The binder covered a surface of the Flavobacterium plasmid stabilization protein where leucines and aromatic side chains, presented by helices and loops, lay among several positively charged residues. It was a helical minibinder of 92 residues.

Target sequence: MSYHLKIDEDAFKDIQDTFEWYELQLKGLGLRYKTQTKKQINDLKKDPYLFSIKYNSIRCRKIEKFPFLIHYEINEETKTVTVFAIFHTSRNPEIWKRNNK

Starting binder sequence: SNEEIKRHGDILMKLGEKEVAEYVKKLYENGMGADDLMLLLVEAMERNDEVAVYVLRAVFEQYSGKEREDFIKKMYPLLEEPFLKILEKAMQ

The predicted pose of the binder on its target:
């Protein structure tokens, strides 16, 4: 069974900002980051419970080989996975409160 | 180009450590610069950590101590723990 996927506008901006930063540092690395990120977001449609809750109802999946976490929530009533943010792994949990509205 | 790096990755996945060392040495000798060698390392890391260790060792065999230091200083902030894992194994 597959879940519906929603990506919040803020999460799209997070992806784009990180992509641009990587391209400034090492041309081509941003594309690899973006490709991996999109793949691992899409994979949540199949196995969203694979990753544990980290705060409130928000789950985090670490992006393979990049120091970023996908922050998402599952709505079981609507069968929807909503991605709220892509934050660096070192980011203070208090800053994650954008997702706690 | 990303396509060329991916083709190198396809070849590297079929090679043992000595063959990786020779392949990377030839890439370096034919003018592959530090940025492309960094992308080659990322390509290997995406596919097989053991091969990534071989690639990093092969790159460092071509480099002076200063060049190795510069490579690490650029790579570490970009990838952090995943790179450090490969680096630690390459230094064993």
């Amino acid at each position: 069974m597959s879940y519906h996927l929603k990506i919040d506008e803020d999460a799209f901006k997070d992806i784009q900002d990180t992509f641009e930063w990587y391209e400034l540092q090492l041309k081509g690395l941003g594309l690899r980051y973006k490709t991996q990120t999109k793949k691992q977001i899409n994979d949540l449609k199949k196995d969203p419970y694979l990753f544990s809750i980290k705060y409130n109802s928000i789950r985090c999946r670490k992006i393979e080989k990049f120091p970023f976490l996908i922050h998402y929530e599952i709505n079981e009533e609507t069968k929807t996975v909503t991605v709220f943010a892509i934050f660096h792994t070192s980011r203070n949990p208090e800053i994650w409160k954008r997702n706690n509205k | 180009s990303n396509e060329e790096i991916k083709r190198h990755g396809d070849i590297l996945m079929k090679l043992g450590e000595k063959e990786v060392a020779e392949y990377v040495k030839k890439l370096y000798e034919n003018g592959m610069g530090a940025d492309d060698l960094m992308l080659l390392l990322v390509e290997a890391m995406e596919r097989n950590d053991e091969v990534a260790v071989y690639v990093l060792r092969a790159v460092f065999e071509q480099y002076s101590g200063k060049e190795r230091e510069d490579f690490i200083k650029k790579m570490y902030p970009l990838l952090e723990e995943p790179f450090l894992k490969i680096l630690e194994k390459a230094m064993q």

Nothing was measured in the lab: every structure was computed, and every effect was judged from the predicted interface. Each variant was made from, and compared with, the best design so far, called the reference. Mutations always refer to the binder, and target residues are marked as such.

## Variant 1: P77K

P77, in helix 5, only grazed target W21. Replacing it with lysine was predicted to be beneficial, and the variant became the reference. K77 lay against target W21 and hydrogen-bonded to target Q25. Lysine probably suited this spot because its long aliphatic stem can rest on an aromatic ring while its amine reaches a polar partner.

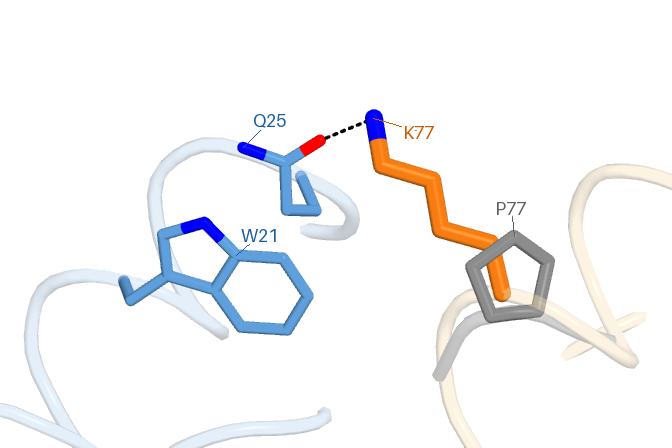
P77K beside target W21 and Q25, with the old side chain gray, the new one orange and target residues blue. Only one of the repeated predictions is pictured each time, with dashes for its possible hydrogen bonds; the text counts only contacts that most of the models share.

## Variant 2: N2S/L79Q/E80K

In the reference, N2 in helix 1 hydrogen-bonded to target R32, and L79 in helix 5 rested on target F66. E80, in the following loop, touched target P67 and hydrogen-bonded to target H88. The combination was predicted to be strongly deleterious and was dropped. The binder could no longer be placed reliably on the target. Putting a polar amide against a phenylalanine was a plausible cause, although the mutations were not separated.

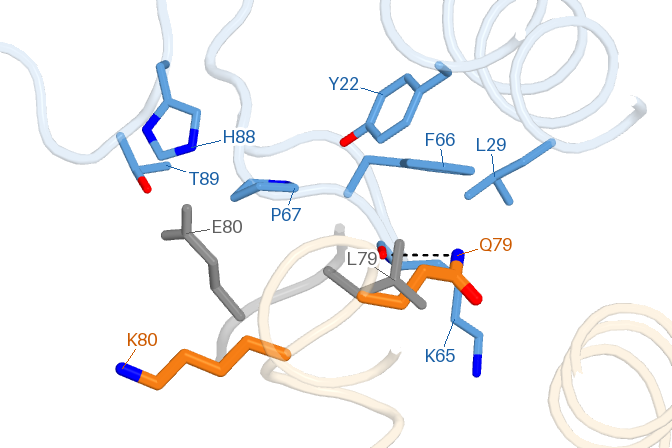
L79Q and E80K with nearby target residues, including F66, P67 and H88.

## Variant 3: L39Q

L39, in helix 3, nestled against target L26, G28 and L29. Glutamine here was predicted to be strongly deleterious, so leucine stayed. Q39 still touched target L26 and formed hydrogen bonds to target R32 and the backbone of target K27, but it left target G28 and L29. Elsewhere, binder K77 lost its hydrogen bond to target Q25, and binder E81 its salt bridge to target K62. The new polar bonds apparently could not replace leucine's fit on this hydrophobic patch.

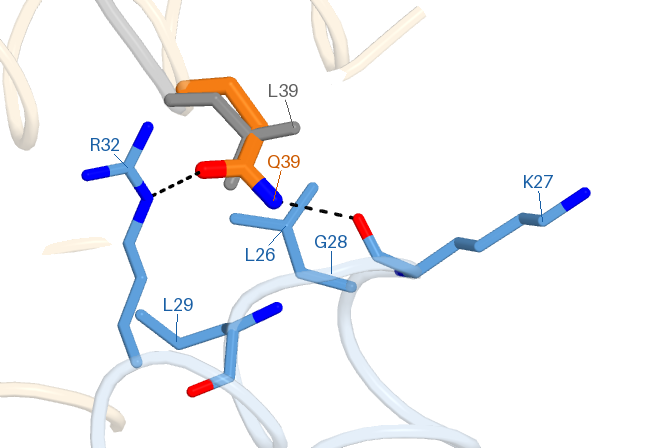
L39Q with target L26, K27, G28, L29 and R32.

## Variant 4: P82D

P82, in helix 6, leaned on target K65. The mutation to aspartate was predicted to be beneficial and was carried forward. D82 kept that contact and formed a salt bridge with target K62, which no longer paired with binder E81. A short acidic side chain at position 82 may have been a better-placed partner for that lysine.

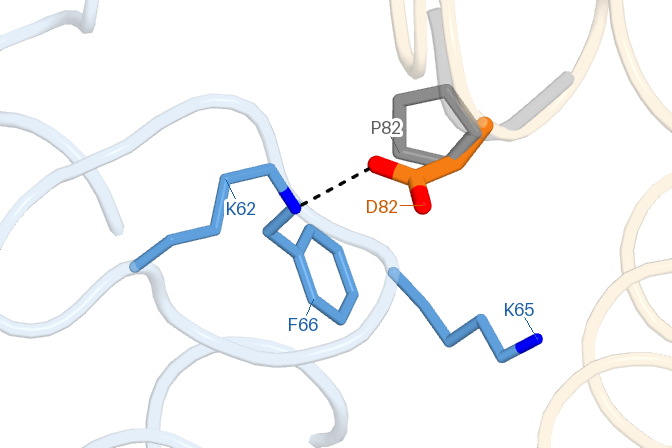
P82D with target K62, K65 and F66.

## Variant 5: L79G

This mutation removed the helix 5 side chain that lay against target F66. It was predicted to be strongly deleterious, and the reference stood. No dependable binding arrangement emerged. Glycine offers no side chain to cover an aromatic ring and also tends to loosen helices, so either effect could have contributed. The result also made L79Q a likelier suspect in variant 2.

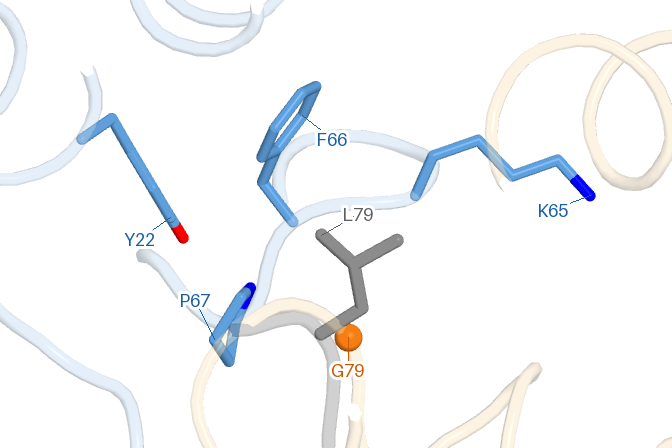
L79G with target Y22, K65, F66 and P67.

## Variant 6: I5W/L39F/L78Y

I5, in helix 1, brushed target R32, while L39 sat on target L26, G28 and L29. L78, in helix 5, was tucked among target W21, Y22, Q25, L26 and L29. The aromatic replacements were together predicted to be strongly deleterious and were not kept.

W5 remained marginal, and F39 exchanged target L29 for target R32. Y78 retained its backbone hydrogen bond to target Y22 but lost target W21. Binder M38 also left target L26, and binder K74 lost its hydrogen bond to the backbone of target Q25. The rings at 39 and 78 may have been too bulky, though neither was tested alone.

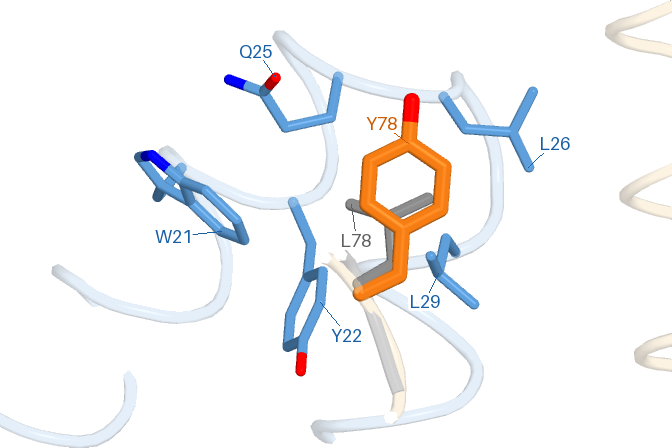
L78Y with target W21, Y22, Q25, L26 and L29.

## Variant 7: M38L/L39E/D49Y

In helix 3, M38 touched target L26, next to L39 on target L26, G28 and L29. D49, in helix 4, formed a salt bridge with target K65. A strongly deleterious effect was predicted, and the set was discarded. The binder's position became too uncertain to assign contacts. A charge on the hydrophobic patch was a likely problem, in line with L39Q, but the other mutations could also have mattered.

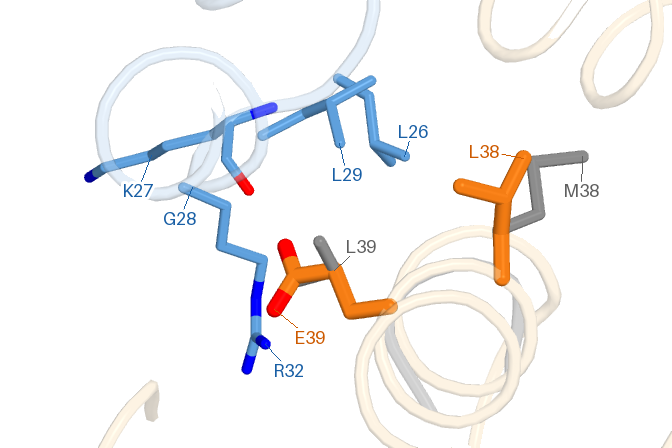
L39E and M38L, overlaid on the earlier design's pose, with target L26, K27, G28, L29 and R32.

## Variant 8: N2D/E46Q/E80Y

In this reference, N2 only skimmed target G28, L31 and R32, and E46 in helix 3 formed a salt bridge with target R32. E80 touched target P67 and hydrogen-bonded to target H88. The variant was predicted to be beneficial and became the reference with all three mutations.

D2 now formed a salt bridge with target R32, while Q46 held the same arginine by a hydrogen bond. Y80 lay against target P67 and H88. Aromatic rings often pack well with proline and histidine, so tyrosine may have helped, but this variant alone could not apportion the gain.

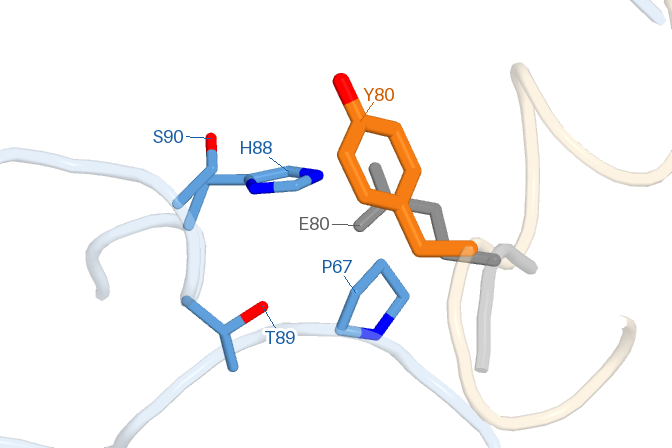
E80Y with target P67, H88, T89 and S90.

## Variant 9: E43N

E43, in helix 3, lay along target R32 and formed a salt bridge with it. Asparagine was predicted to be neutral, and the reference kept glutamate. N43 still touched the arginine but gave up the charge pairing. That bridge was perhaps dispensable because binder D2 and Q46 also engaged target R32.

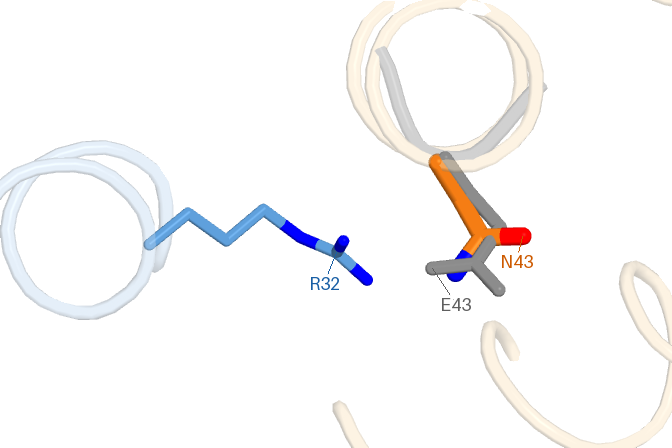
E43N beside target R32.

## Variant 10: D2E

D2, near the start of helix 1, was paired with the charge of target R32. Lengthening it to glutamate was predicted to be neutral and was not adopted. E2 made the same salt bridge, suggesting that the flexible arginine could accommodate either acid.

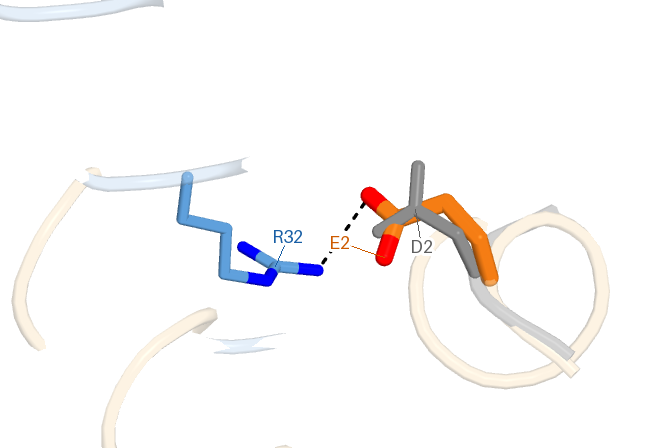
D2E beside target R32.

## Variant 11: D35R

D35, in helix 3, rested against target L26. The charge reversal was predicted to be neutral, leaving the reference unchanged. R35 touched the same leucine, and binder K74 gained packing against target Q25. The contact at position 35 seemed indifferent to the sign of the charge.

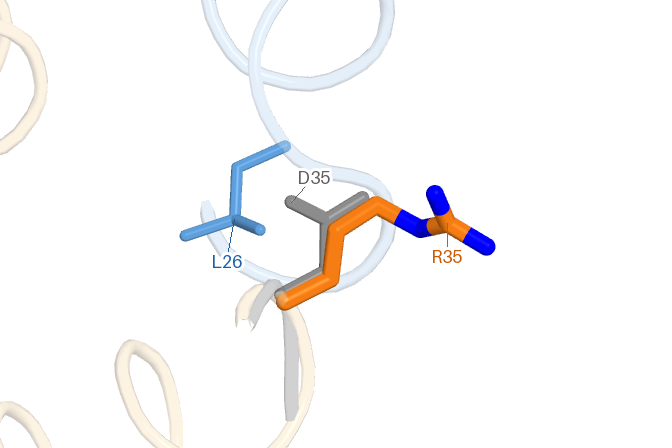
D35R beside target L26.

## Variant 12: I5E

I5, in helix 1, made only a glancing contact with target R32. The prediction for glutamate was neutral, and isoleucine was retained. E5 stayed at the fringe and formed no salt bridge, so it was probably too poorly placed to benefit from the arginine's charge.

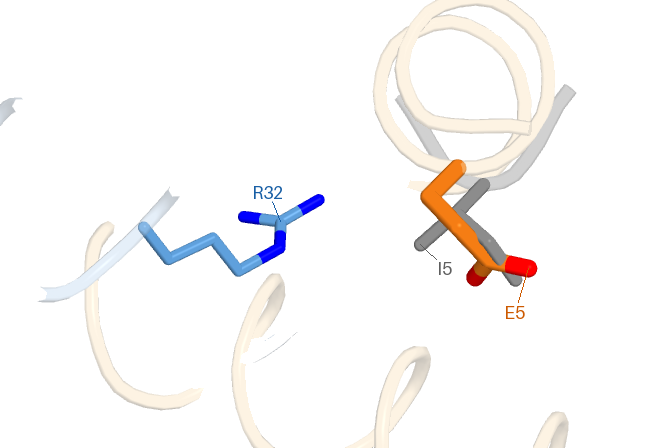
I5E near target R32.

## Variant 13: D35Y/M45E/Y80S

D35 touched target L26, M45 in helix 3 hydrogen-bonded through its backbone to target K65, and Y80 covered target P67 and H88. Together the mutations were predicted to be strongly deleterious, and none was kept.

The binder shifted on the target. Y35 still met target L26, but E45 scarcely reached target K65, and S80 kept only target P67. Binder K74 and K77 both lost their hydrogen bonds to target Q25. Weaker anchoring at 45 and 80 may have allowed the movement, though their shares were unresolved.

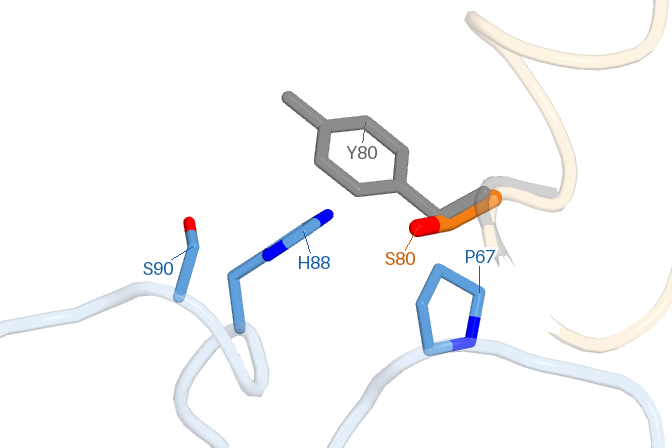
Y80S, from the triple mutant, with target P67, H88 and S90.

## Variant 14: D82Q

D82 formed a salt bridge with target K62 and touched target K65. Glutamine was predicted to be deleterious, so aspartate remained. Q82 lay against target K65 and F66 but lacked the salt bridge. The added packing apparently did not repay the lost charge pair, which supported the reading of P82D.

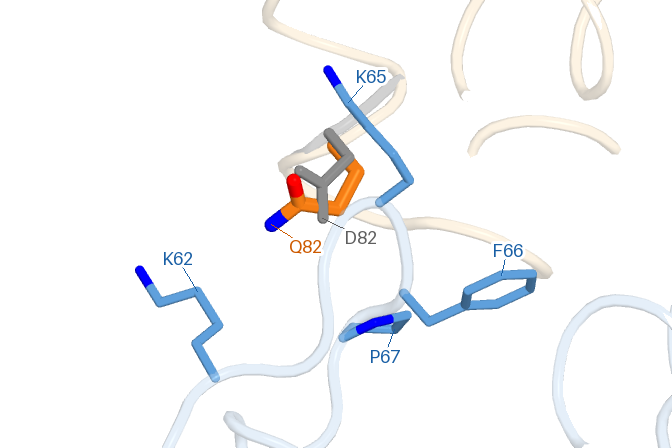
D82Q with target K62, K65, F66 and P67.

## Variant 15: D49E/K77R/D82E

Each mutation preserved a charge while enlarging the side chain. D49 and D82 had formed salt bridges with target K65 and K62 respectively, and K77 had engaged target W21 and Q25. The set was predicted to be strongly deleterious and was rejected. No trustworthy complex was obtained, so contacts could not explain the result. Reach and shape probably mattered in addition to charge at one or more of these positions.

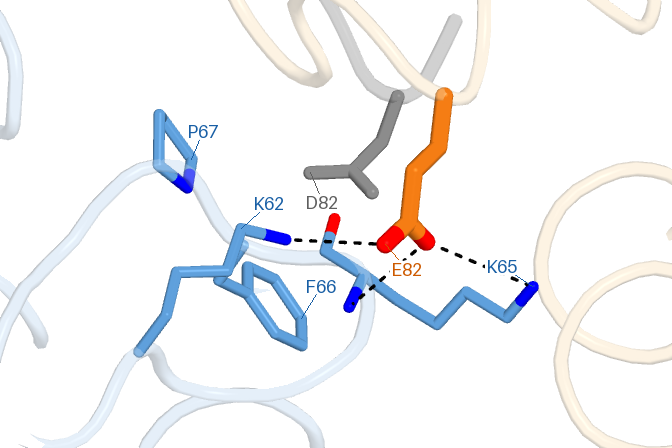
D82E with target K62, K65, F66 and P67.

## Variant 16: D35M

Here the aspartate resting on target L26 was exchanged for a hydrophobic residue. The mutation was predicted to be neutral and was not carried forward. M35 kept the contact and found no new partner. Taken with D35R, this suggested that position 35 tolerated quite different chemistries.

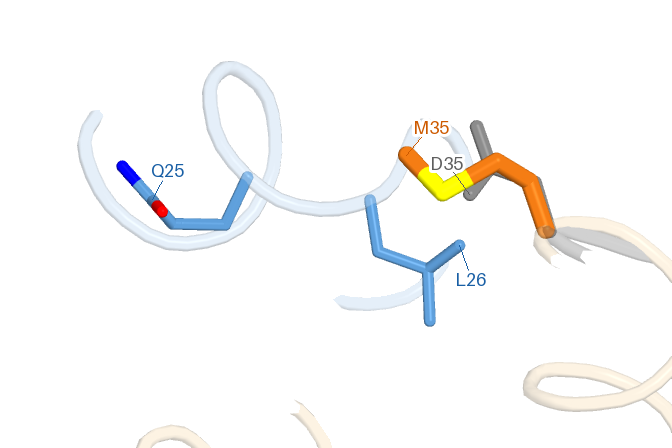
D35M with target Q25 and L26.

## Variant 17: Y80S

The loop tyrosine lying on target P67 and H88 was now mutated alone. Serine was predicted to be deleterious, and Y80 stayed. S80 touched target P67 but not H88, and binder M45 lost its backbone hydrogen bond to target K65. The ring therefore appeared useful for spanning both target residues. The penalty was smaller than in variant 13, implying that D35Y, M45E or both had added to that loss.

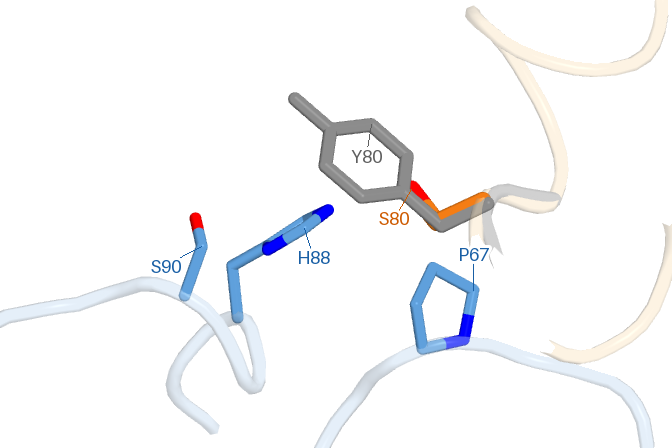
Y80S with target P67, H88 and S90.

## Variant 18: K18E

K18, in helix 2, had no persistent contact with the target. Reversing its charge was predicted to be neutral, and the reference was unchanged. E18 found no partner either, as expected for a position away from the interface.

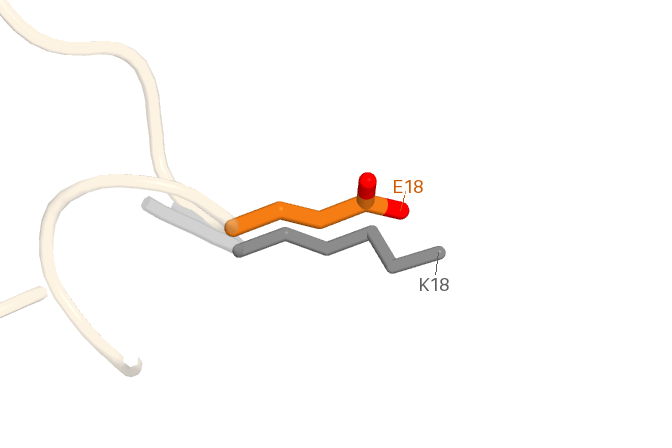
K18E, with no target residue close enough to be drawn.

## Variant 19: K18E/Q46E/Y80G

K18 lay outside the interface, Q46 hydrogen-bonded to target R32, and Y80 rested on target P67 and H88. This combination was predicted to be deleterious and was set aside. E18 remained out of contact, and E46 restored the salt bridge to target R32. G80 made no lasting contact, and binder L39 lost touch with target G28. Since K18E alone had been neutral and Y80S deleterious, removal of the ring was the likeliest cause.

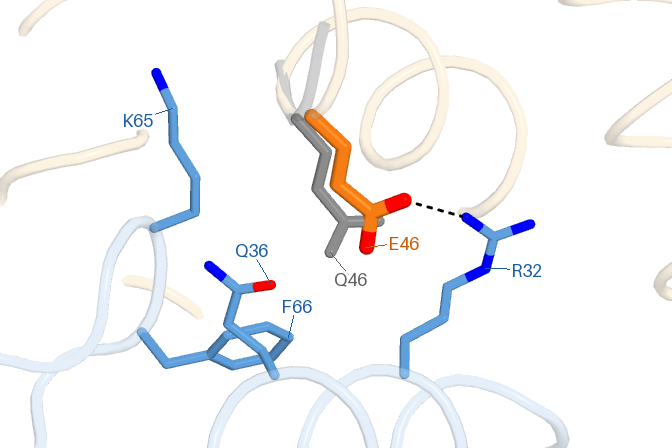
Q46E with target R32, Q36, K65 and F66.

## Final design

The best design was variant 8, which carried N2D/E46Q/P77K/E80Y/P82D relative to the start. Its interface was modelled with confidence and was predicted to be far better than the starting one.

Final binder sequence: SDEEIKRHGDILMKLGEKEVAEYVKKLYENGMGADDLMLLLVEAMQRNDEVAVYVLRAVFEQYSGKEREDFIKKMYKLLYEDFLKILEKAMQ

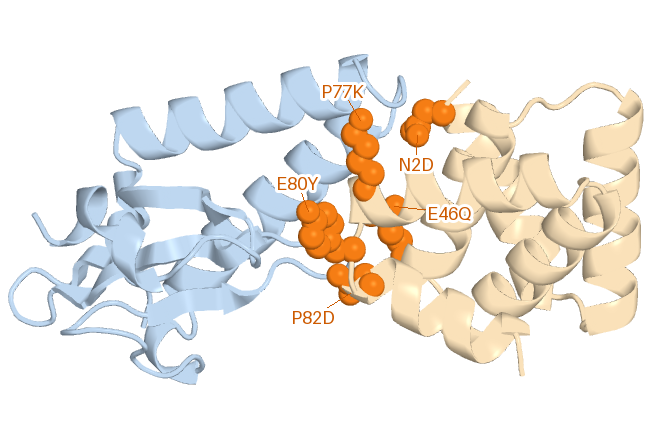
The final complex, with the target pale blue, the binder pale orange and side chains that differ from the start as orange spheres.

## What the predictions favored

The predictions favored a core of binder leucines: L39 on target L26, G28 and L29, L78 beside target W21 and Y22, and L79 on target F66. Single mutations supported L39 and L79, whereas L78 was changed only in combination. Binder M38 and V42 added hydrophobic contact. Around that core, the preferred residues were lysine at 77 for target W21 and Q25, tyrosine at 80 for target P67 and H88, and aspartate at 82 for target K62. Binder D49 paired with target K65 but was never tested alone.

Acidic and polar residues at binder positions 2, 43 and 46 surrounded target R32 with some latitude, and positions 5, 18 and 35 tolerated the single mutations tried. The predictions argued against polar residues or glycine in the leucine core, small residues at 80, and loss of the charge at 82. On the evidence of combined mutations only, they also disfavored aromatic replacements at 39 and 78, and enlarging the charged side chains at 49, 77 and 82 together.